Mutating a nanobody against a DUF2141 domain-containing protein

The target is a DUF2141 domain-containing protein: MAFEHLLPLATSIFLAAAAPGTTLDLPISNARNTKGVFHICVTAAERQFPDCSKDPAAIKRTVAATTRSVRIGGIPAGRYAVTLFHDENNNQRLDTMLGIPREGFGFSRNPAVRFGAPKFRQVEFQLVPGNNSQPIHLQYLL

The starting nanobody, numbered sequentially rather than by an antibody scheme: QVQLVESGGGLVQVGGSLRLSCVVSGSDFSGLSLGWYRQAPGKRREMVADIPLGIARNYAGSVKGRFTISRDNAKKTSYLQMNNVKPEDTGVYYCRLVLGGTYWGQGTQVTVSS

Predicted structure:
Amino acid sequence: MAFEHLLPLATSIFLAAAAPGTTLDLPISNARNTKGVFHICVTAAERQFPDCSKDPAAIKRTVAATTRSVRIGGIPAGRYAVTLFHDENNNQRLDTMLGIPREGFGFSRNPAVRFGAPKFRQVEFQLVPGNNSQPIHLQYLL
Amino acid sequence: QVQLVESGGGLVQVGGSLRLSCVVSGSDFSGLSLGWYRQAPGKRREMVADIPLGIARNYAGSVKGRFTISRDNAKKTSYLQMNNVKPEDTGVYYCRLVLGGTYWGQGTQVTVSS
Repeated sequence: MAFEHLLPLATSIFLAAAAPGTTLDLPISNARNTKGVFHICVTAAERQFPDCSKDPAAIKRTVAATTRSVRIGGIPAGRYAVTLFHDENNNQRLDTMLGIPREGFGFSRNPAVRFGAPKFRQVEFQLVPGNNSQPIHLQYLL
Repeated sequence: QVQLVESGGGLVQVGGSLRLSCVVSGSDFSGLSLGWYRQAPGKRREMVADIPLGIARNYAGSVKGRFTISRDNAKKTSYLQMNNVKPEDTGVYYCRLVLGGTYWGQGTQVTVSS
């Protein structure tokens, strides 16, 4: 008397190894207050820079303005720029007075801002496999 | 010297569409704070749309969802796409640059007829 036990086929789910990627840490400093949110964009699209809305591959984050650092994983290695603005009243705008920003903004590598956003080359940085850090210092013109 | 030249104005029927262009010369275009303003007869010049520092899009409440500001860095051109136009959109439309000075174009007339 032999019982044939049909063992169920173990479904081996082969998890594809995640493509080699990067982790980006964005320390945020010089916020004049903690009202509202930060809008953050990580983009490799030099042609469209600084306009994040034109890059469908841009990594976008909205975080509370109490946030002191944002960590973003799984970013393909490559050259990127970061834009940030402090939306103090949470109206999804960079508010202006007579066209001059009234709210804070920042860019990777923290260049001085004079006529407008810096060029991509002035703010681009390399993301390499593993951990990367790019501090963002908010600027307020008004 | 920075110069701004608007074009694309004209007569448009209520509910129609029109695209305004602003060609910029004499400056590095890609990061500039660009805006579109309008002045209706008997009214103050008002902001319609702008892109402060090139990083965020702002619209006046009266045009949000109907107008779109955009730019083409290779052509040094800003566009204002006007859809579903209304009689109150009639006026002279100006493009503007800020930061490092305030520069205006000559204006282009938009007239919305019923």

All structures and binding changes here are computed predictions, not measurements.

Compare the L53E candidate with the starting design: which is predicted to bind more tightly? The starting design, by far. Binder L53, in CDR2, rests against target P101, F105 and G116, whereas the glutamate version cannot be placed reliably. Burying a charge in that nonpolar patch is probably costly.

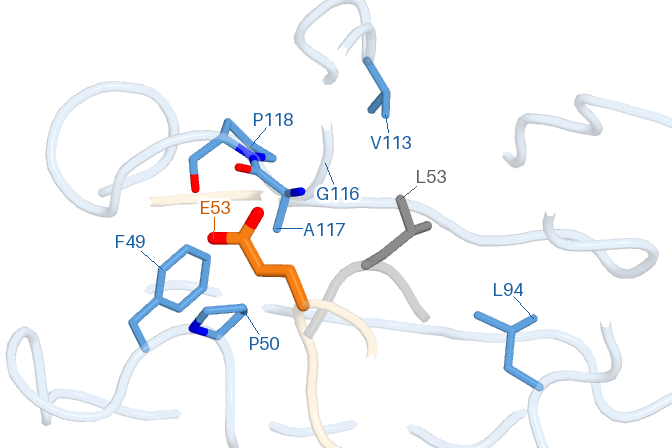
L53E overlaid on the earlier pose, with the old side chain gray, the new one orange, and target residues including V113, G116 and A117 blue. Only one of the repeated predictions is pictured each time, with dashes for its possible hydrogen bonds; only those that persist from model to model count as bonds in the text.

Is predicted binding stronger or weaker with V98I and G100R, both in CDR3? Neither; it is about equal, so the starting design stays. Isoleucine meets target G99 just as valine does. The arginine lies against target F115, which glycine only grazes, but binder L99 loses its contact there, perhaps cancelling any gain.

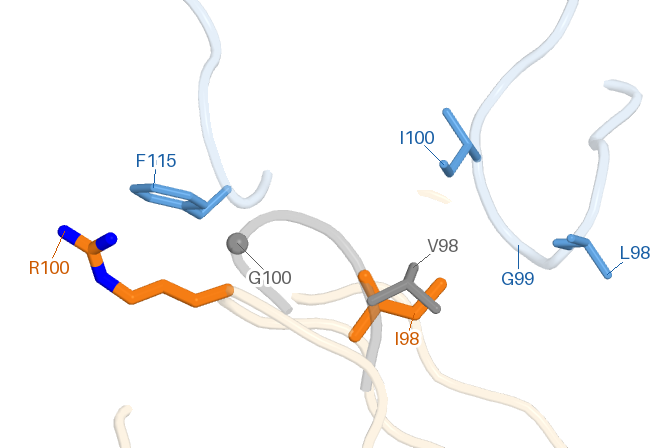
V98I and G100R beside target L98, G99, I100 and F115.

Does R57P make a stronger predicted binder or a weaker one? A weaker one. Binder R57 forms a salt bridge with target D51 and a hydrogen bond to target S53, though it sits near the target's like-charged K54. Proline makes neither bond, and binder N58 loses its hydrogen bond to the target's L94 backbone. These losses seem to outweigh a new contact between binder I51 and target D51.

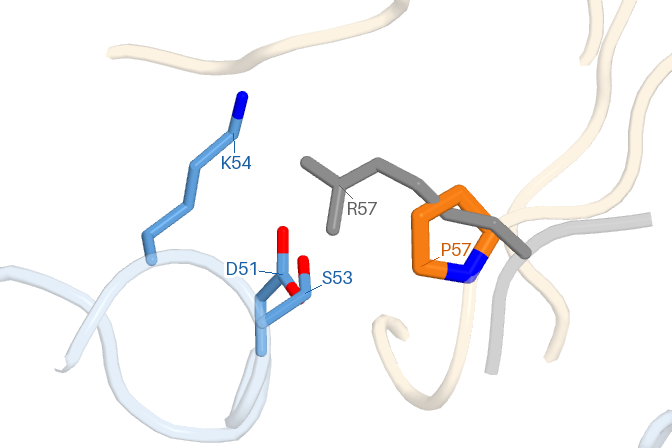
R57P beside target D51, S53 and K54.

What's the verdict on V98I alone? Neutral: predicted binding is essentially unchanged, and valine stays. The extra carbon finds no partner beyond target G99, and binder L99 again slips off target F115.

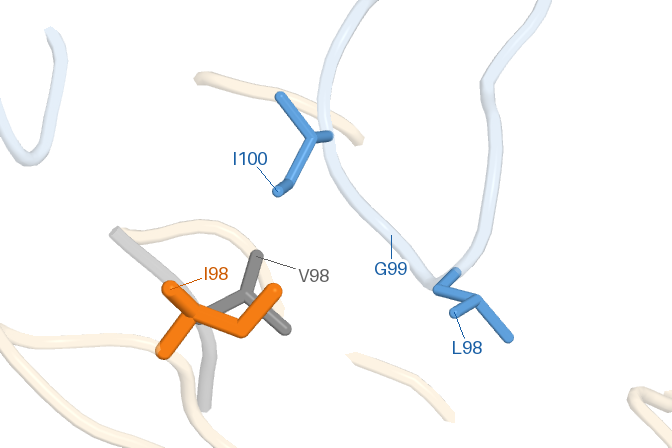
V98I near target L98, G99 and I100.

How would you characterise the effect of G100P? Favourable: modelled binding improves, making this the best design so far. Proline settles against target F115, plausibly giving the aromatic ring a nonpolar surface that glycine lacks. The gain comes even though binder L99 leaves that ring and binder D28 loses its salt bridge with target K119.

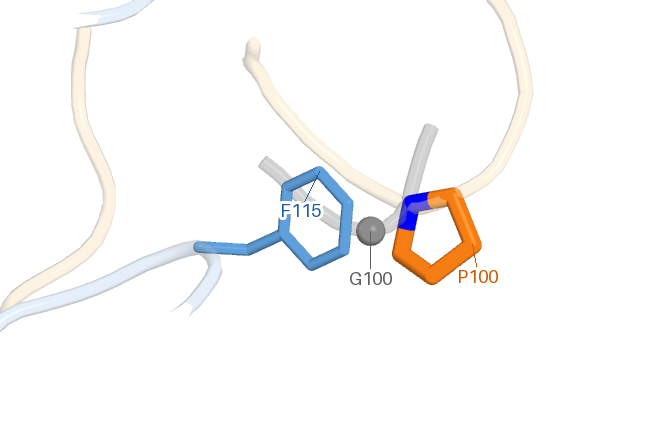
G100P beside target F115.

Is predicted binding enhanced by L53W with P100A? No, it is diminished, and neither is kept. Tryptophan retains leucine's partners and adds target F107, V113, F115, A117 and L141, while alanine hardly reaches target F115. Binder D28 regains its salt bridge, but binder I55 loses target T83. Either mutation could be responsible; a wider set of contacts does not guarantee a better fit.

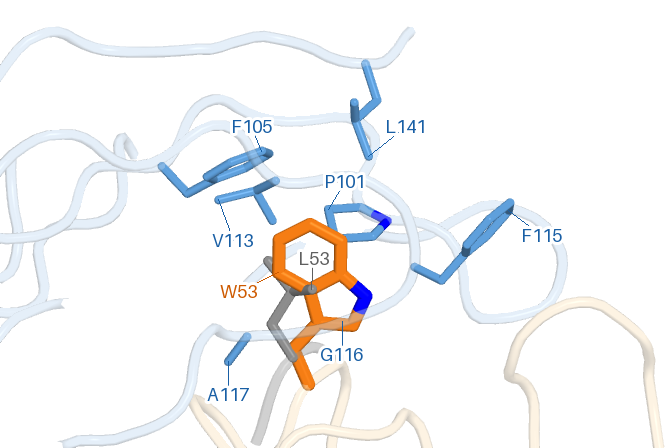
L53W among target P101, F105, V113, F115 and L141.

Compare a candidate carrying G31S and P100R with the best design so far: which is expected to bind more tightly? The candidate, so both mutations carry forward. In CDR1, serine gives up glycine's backbone hydrogen bond with target A117, and binder S30 bonds to that backbone instead. Arginine maintains proline's contact with target F115. Binder D28 pairs with target K119 again, and the binder's framework residue N73 bonds to the target's R47 backbone, suggesting a helpful shift in how the nanobody sits.

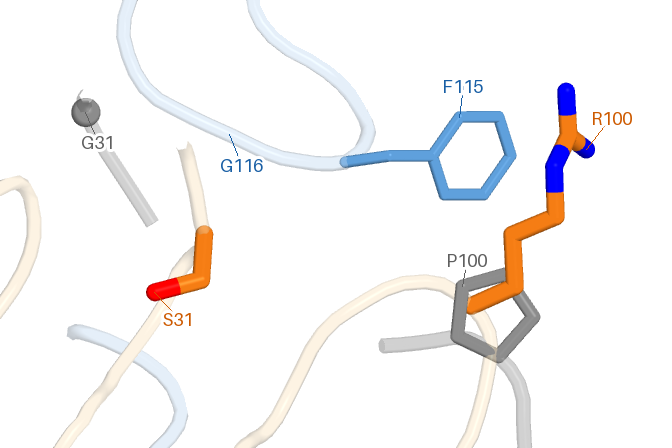
G31S and P100R near target F115 and G116, with the old binder overlaid on the new pose.

Stronger or weaker: which word fits predicted binding with L53P and I55L? Weaker, by a wide margin, and no dependable pose emerges. Binder I55 normally nestles among target P50, T83, F85, L94 and F107, while binder L53 covers target P101 and F105. Leucine's different branching may fit poorly, or proline may distort CDR2.

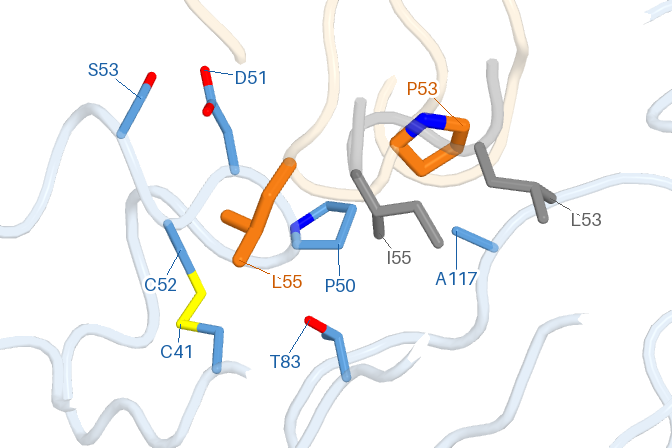
L53P and I55L overlaid on the earlier pose, near target P50, D51, T83 and A117.

Which better describes the candidate with S33D and P52S, a stronger binder or a weaker one? A much weaker one in the prediction, with its placement uncertain. Beforehand, binder S33 touches target G99, and binder P52 leans on target L94 and T96. Added charge and polarity may suit this largely nonpolar surface badly, and losing proline could loosen the loop.

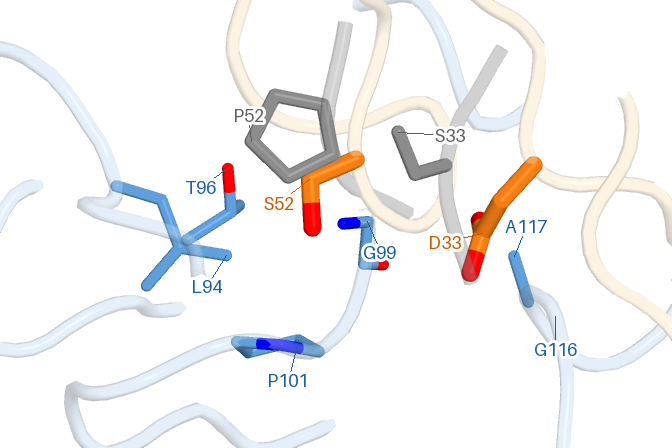
S33D and P52S near target L94, T96, G99 and P101.

What's the verdict on Y59P with L99V? Favourable: computed binding improves, and both join the best design so far. Binder position 59 hydrogen-bonds to target R93 through its backbone, so the bond survives without tyrosine's ring. The shorter valine only brushes target F115, where leucine made fuller contact. These contacts do not explain the gain.

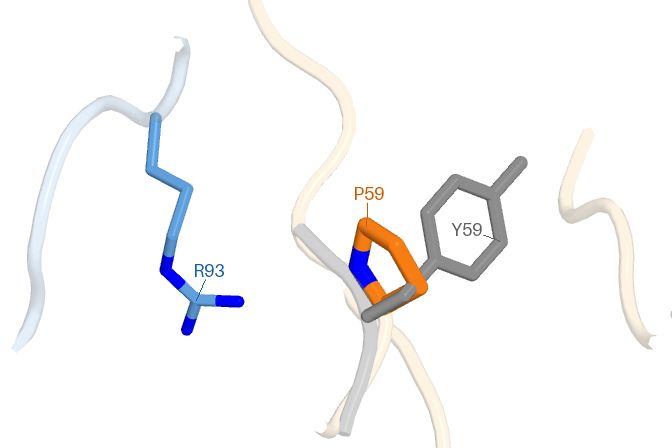
Y59P beside target R93.

What effect do A56L and P59L have together? A very unfavourable one for predicted binding. Binder A56 fits against target F85 and L94; leucine keeps the former but trades the latter for target R93. Binder position 59 loses its backbone bond to that arginine. The binder's D28 salt bridge and some L53 and I55 contacts also disappear, as though added bulk or an altered backbone unseats the nanobody.

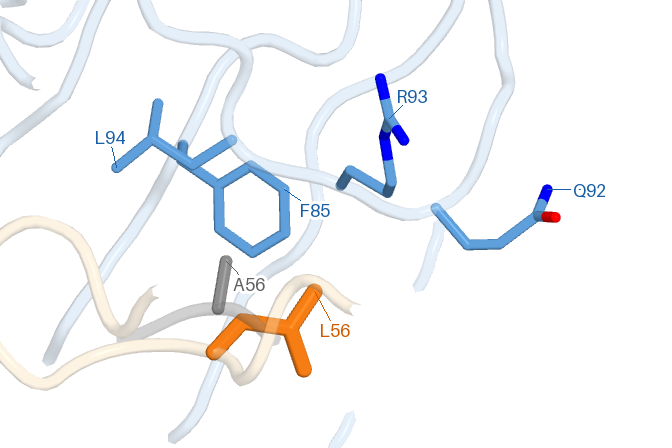
A56L among target F85, Q92, R93 and L94.

Do L32A and G54T enhance modelled binding? No, they greatly diminish it, leaving no trustworthy pose. Binder L32 reaches target F115 and L141, for which alanine is probably too short. Binder G54 just skims target P50 and D51, and a branched threonine might crowd them or strain the loop.

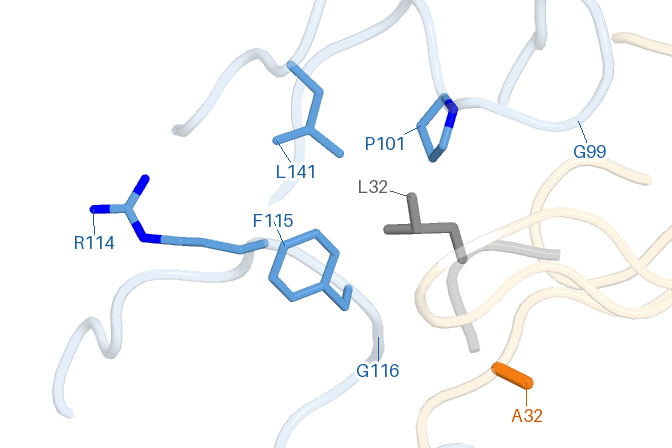
L32A overlaid on the earlier pose, near target P101, F115 and L141.

Set L53Y with N58E against the best design so far: which is predicted to bind more tightly? The best design so far, by a long way; the candidate has no convincing placement. Tyrosine may be too bulky or polar for leucine's place at target P101 and F105. Binder N58 lies against target R93 and bonds to the target's L94 backbone. Glutamate might seem a good match for arginine, but its side chain cannot donate a hydrogen bond as asparagine's can.

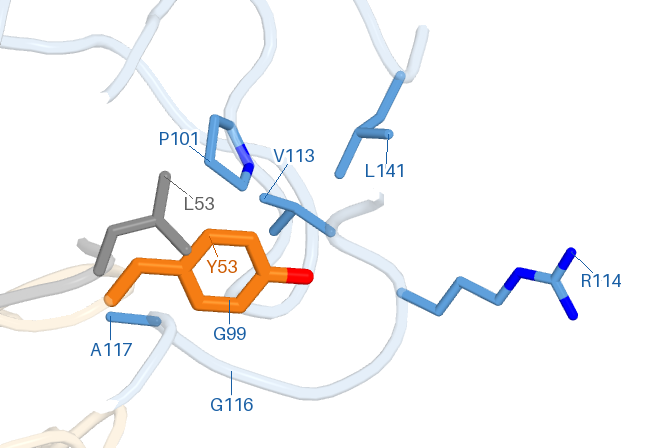
L53Y near target P101, V113, G116 and L141.

Is predicted binding stronger or weaker with S33L and P52A? Much weaker. Leucine keeps serine's contact with target G99 and adds target T96, while alanine holds target L94 but loses proline's contact with that threonine. Binder L53 and V98 also gain contacts, so packing alone does not explain the drop. Proline's hold on the loop's shape may matter.

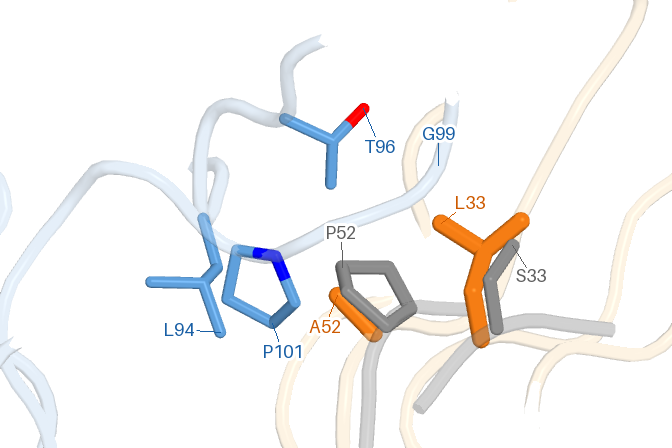
S33L and P52A beside target L94, T96, G99 and P101.

Do L32P and P52F give a stronger binder or a weaker one? A far weaker one is predicted, and its position on the target is unresolved. The mutations remove the leucine facing target F115 and L141 and the proline facing target L94 and T96. The new proline could bend CDR1, and phenylalanine may be too large for its site.

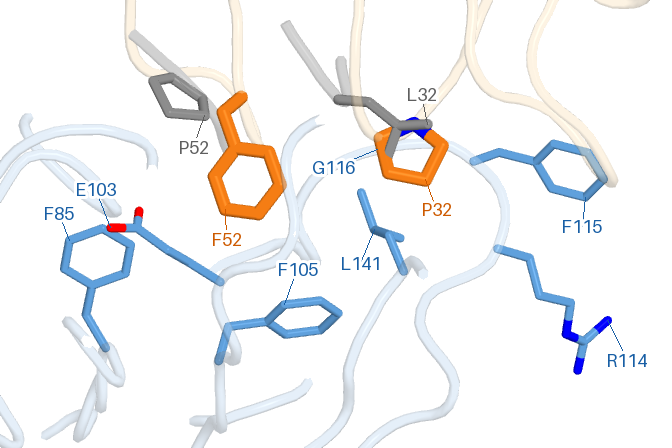
L32P and P52F near target F85, F105, F115 and L141.

What's the verdict on L32N? Unfavourable, with much weaker predicted binding. Asparagine is close to leucine in size but polar, and it loses target L141 and scarcely meets target F115. The hydrogen bond to target A117 moves from binder S30 to S31, and binder D50 gains one to target T96. Neither appears to replace leucine's hydrophobic packing.

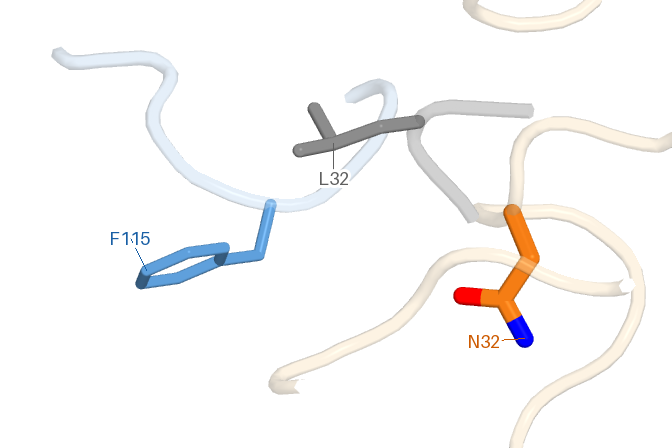
L32N beside target F115, with the old binder overlaid on the new pose.

How would you characterise the effect of S31G? Unfavourable: modelled binding suffers greatly. Serine only grazes target F115, G116 and A117, while glycine restores a backbone hydrogen bond with that alanine. Yet binder S30 loses its own bond there, and binder L32 comes off target F115, with new contacts elsewhere failing to compensate. Serine probably helps indirectly, by holding CDR1 in a shape that positions its neighbours.

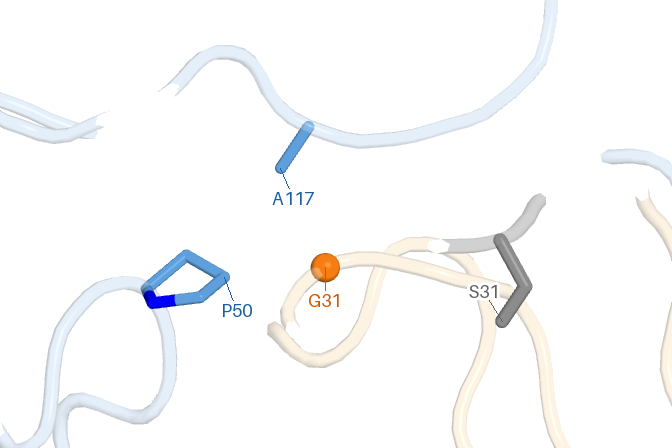
S31G near target P50 and A117, with the old binder overlaid on the new pose.

The best design overall carries G31S, Y59P, L99V and G100R, and is predicted to bind far better than the start, with a confidently modelled interface: QVQLVESGGGLVQVGGSLRLSCVVSGSDFSSLSLGWYRQAPGKRREMVADIPLGIARNPAGSVKGRFTISRDNAKKTSYLQMNNVKPEDTGVYYCRLVVRGTYWGQGTQVTVSS

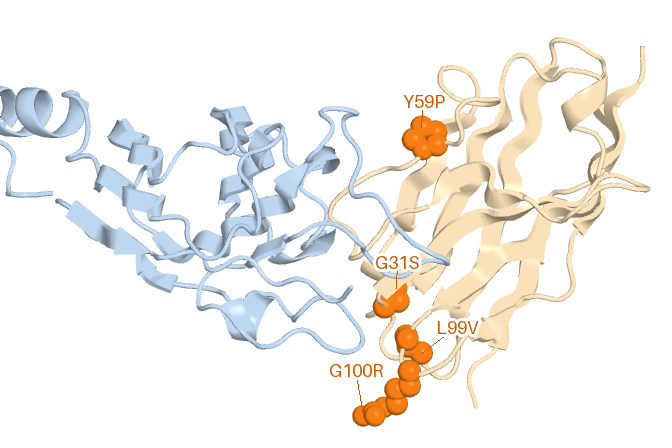
The final complex, with the target pale blue, the binder pale orange and side chains that differ from the start as orange spheres.

The predictions favour a binder with well-fitted nonpolar side chains at its core: L32 against target F115 and L141, P52 against target L94 and T96, L53 against target P101 and F105, and I55 and a small A56 against target F85 and L94. They prefer serine to glycine at binder position 31, and accommodate proline or arginine at binder position 100 against target F115.

Around that core, the favoured design pairs binder R57 with target D51 and binder D28 with target K119, though the latter pair is not always needed. Binder S30, N58, N73 and R96 hydrogen-bond to the target's backbone. The predictions disfavour a negative charge at binder position 53, a polar amide at 32 and proline at 57. Extra bulk in CDR2 and replacing binder P52 also look best avoided, although that evidence comes only from paired mutations.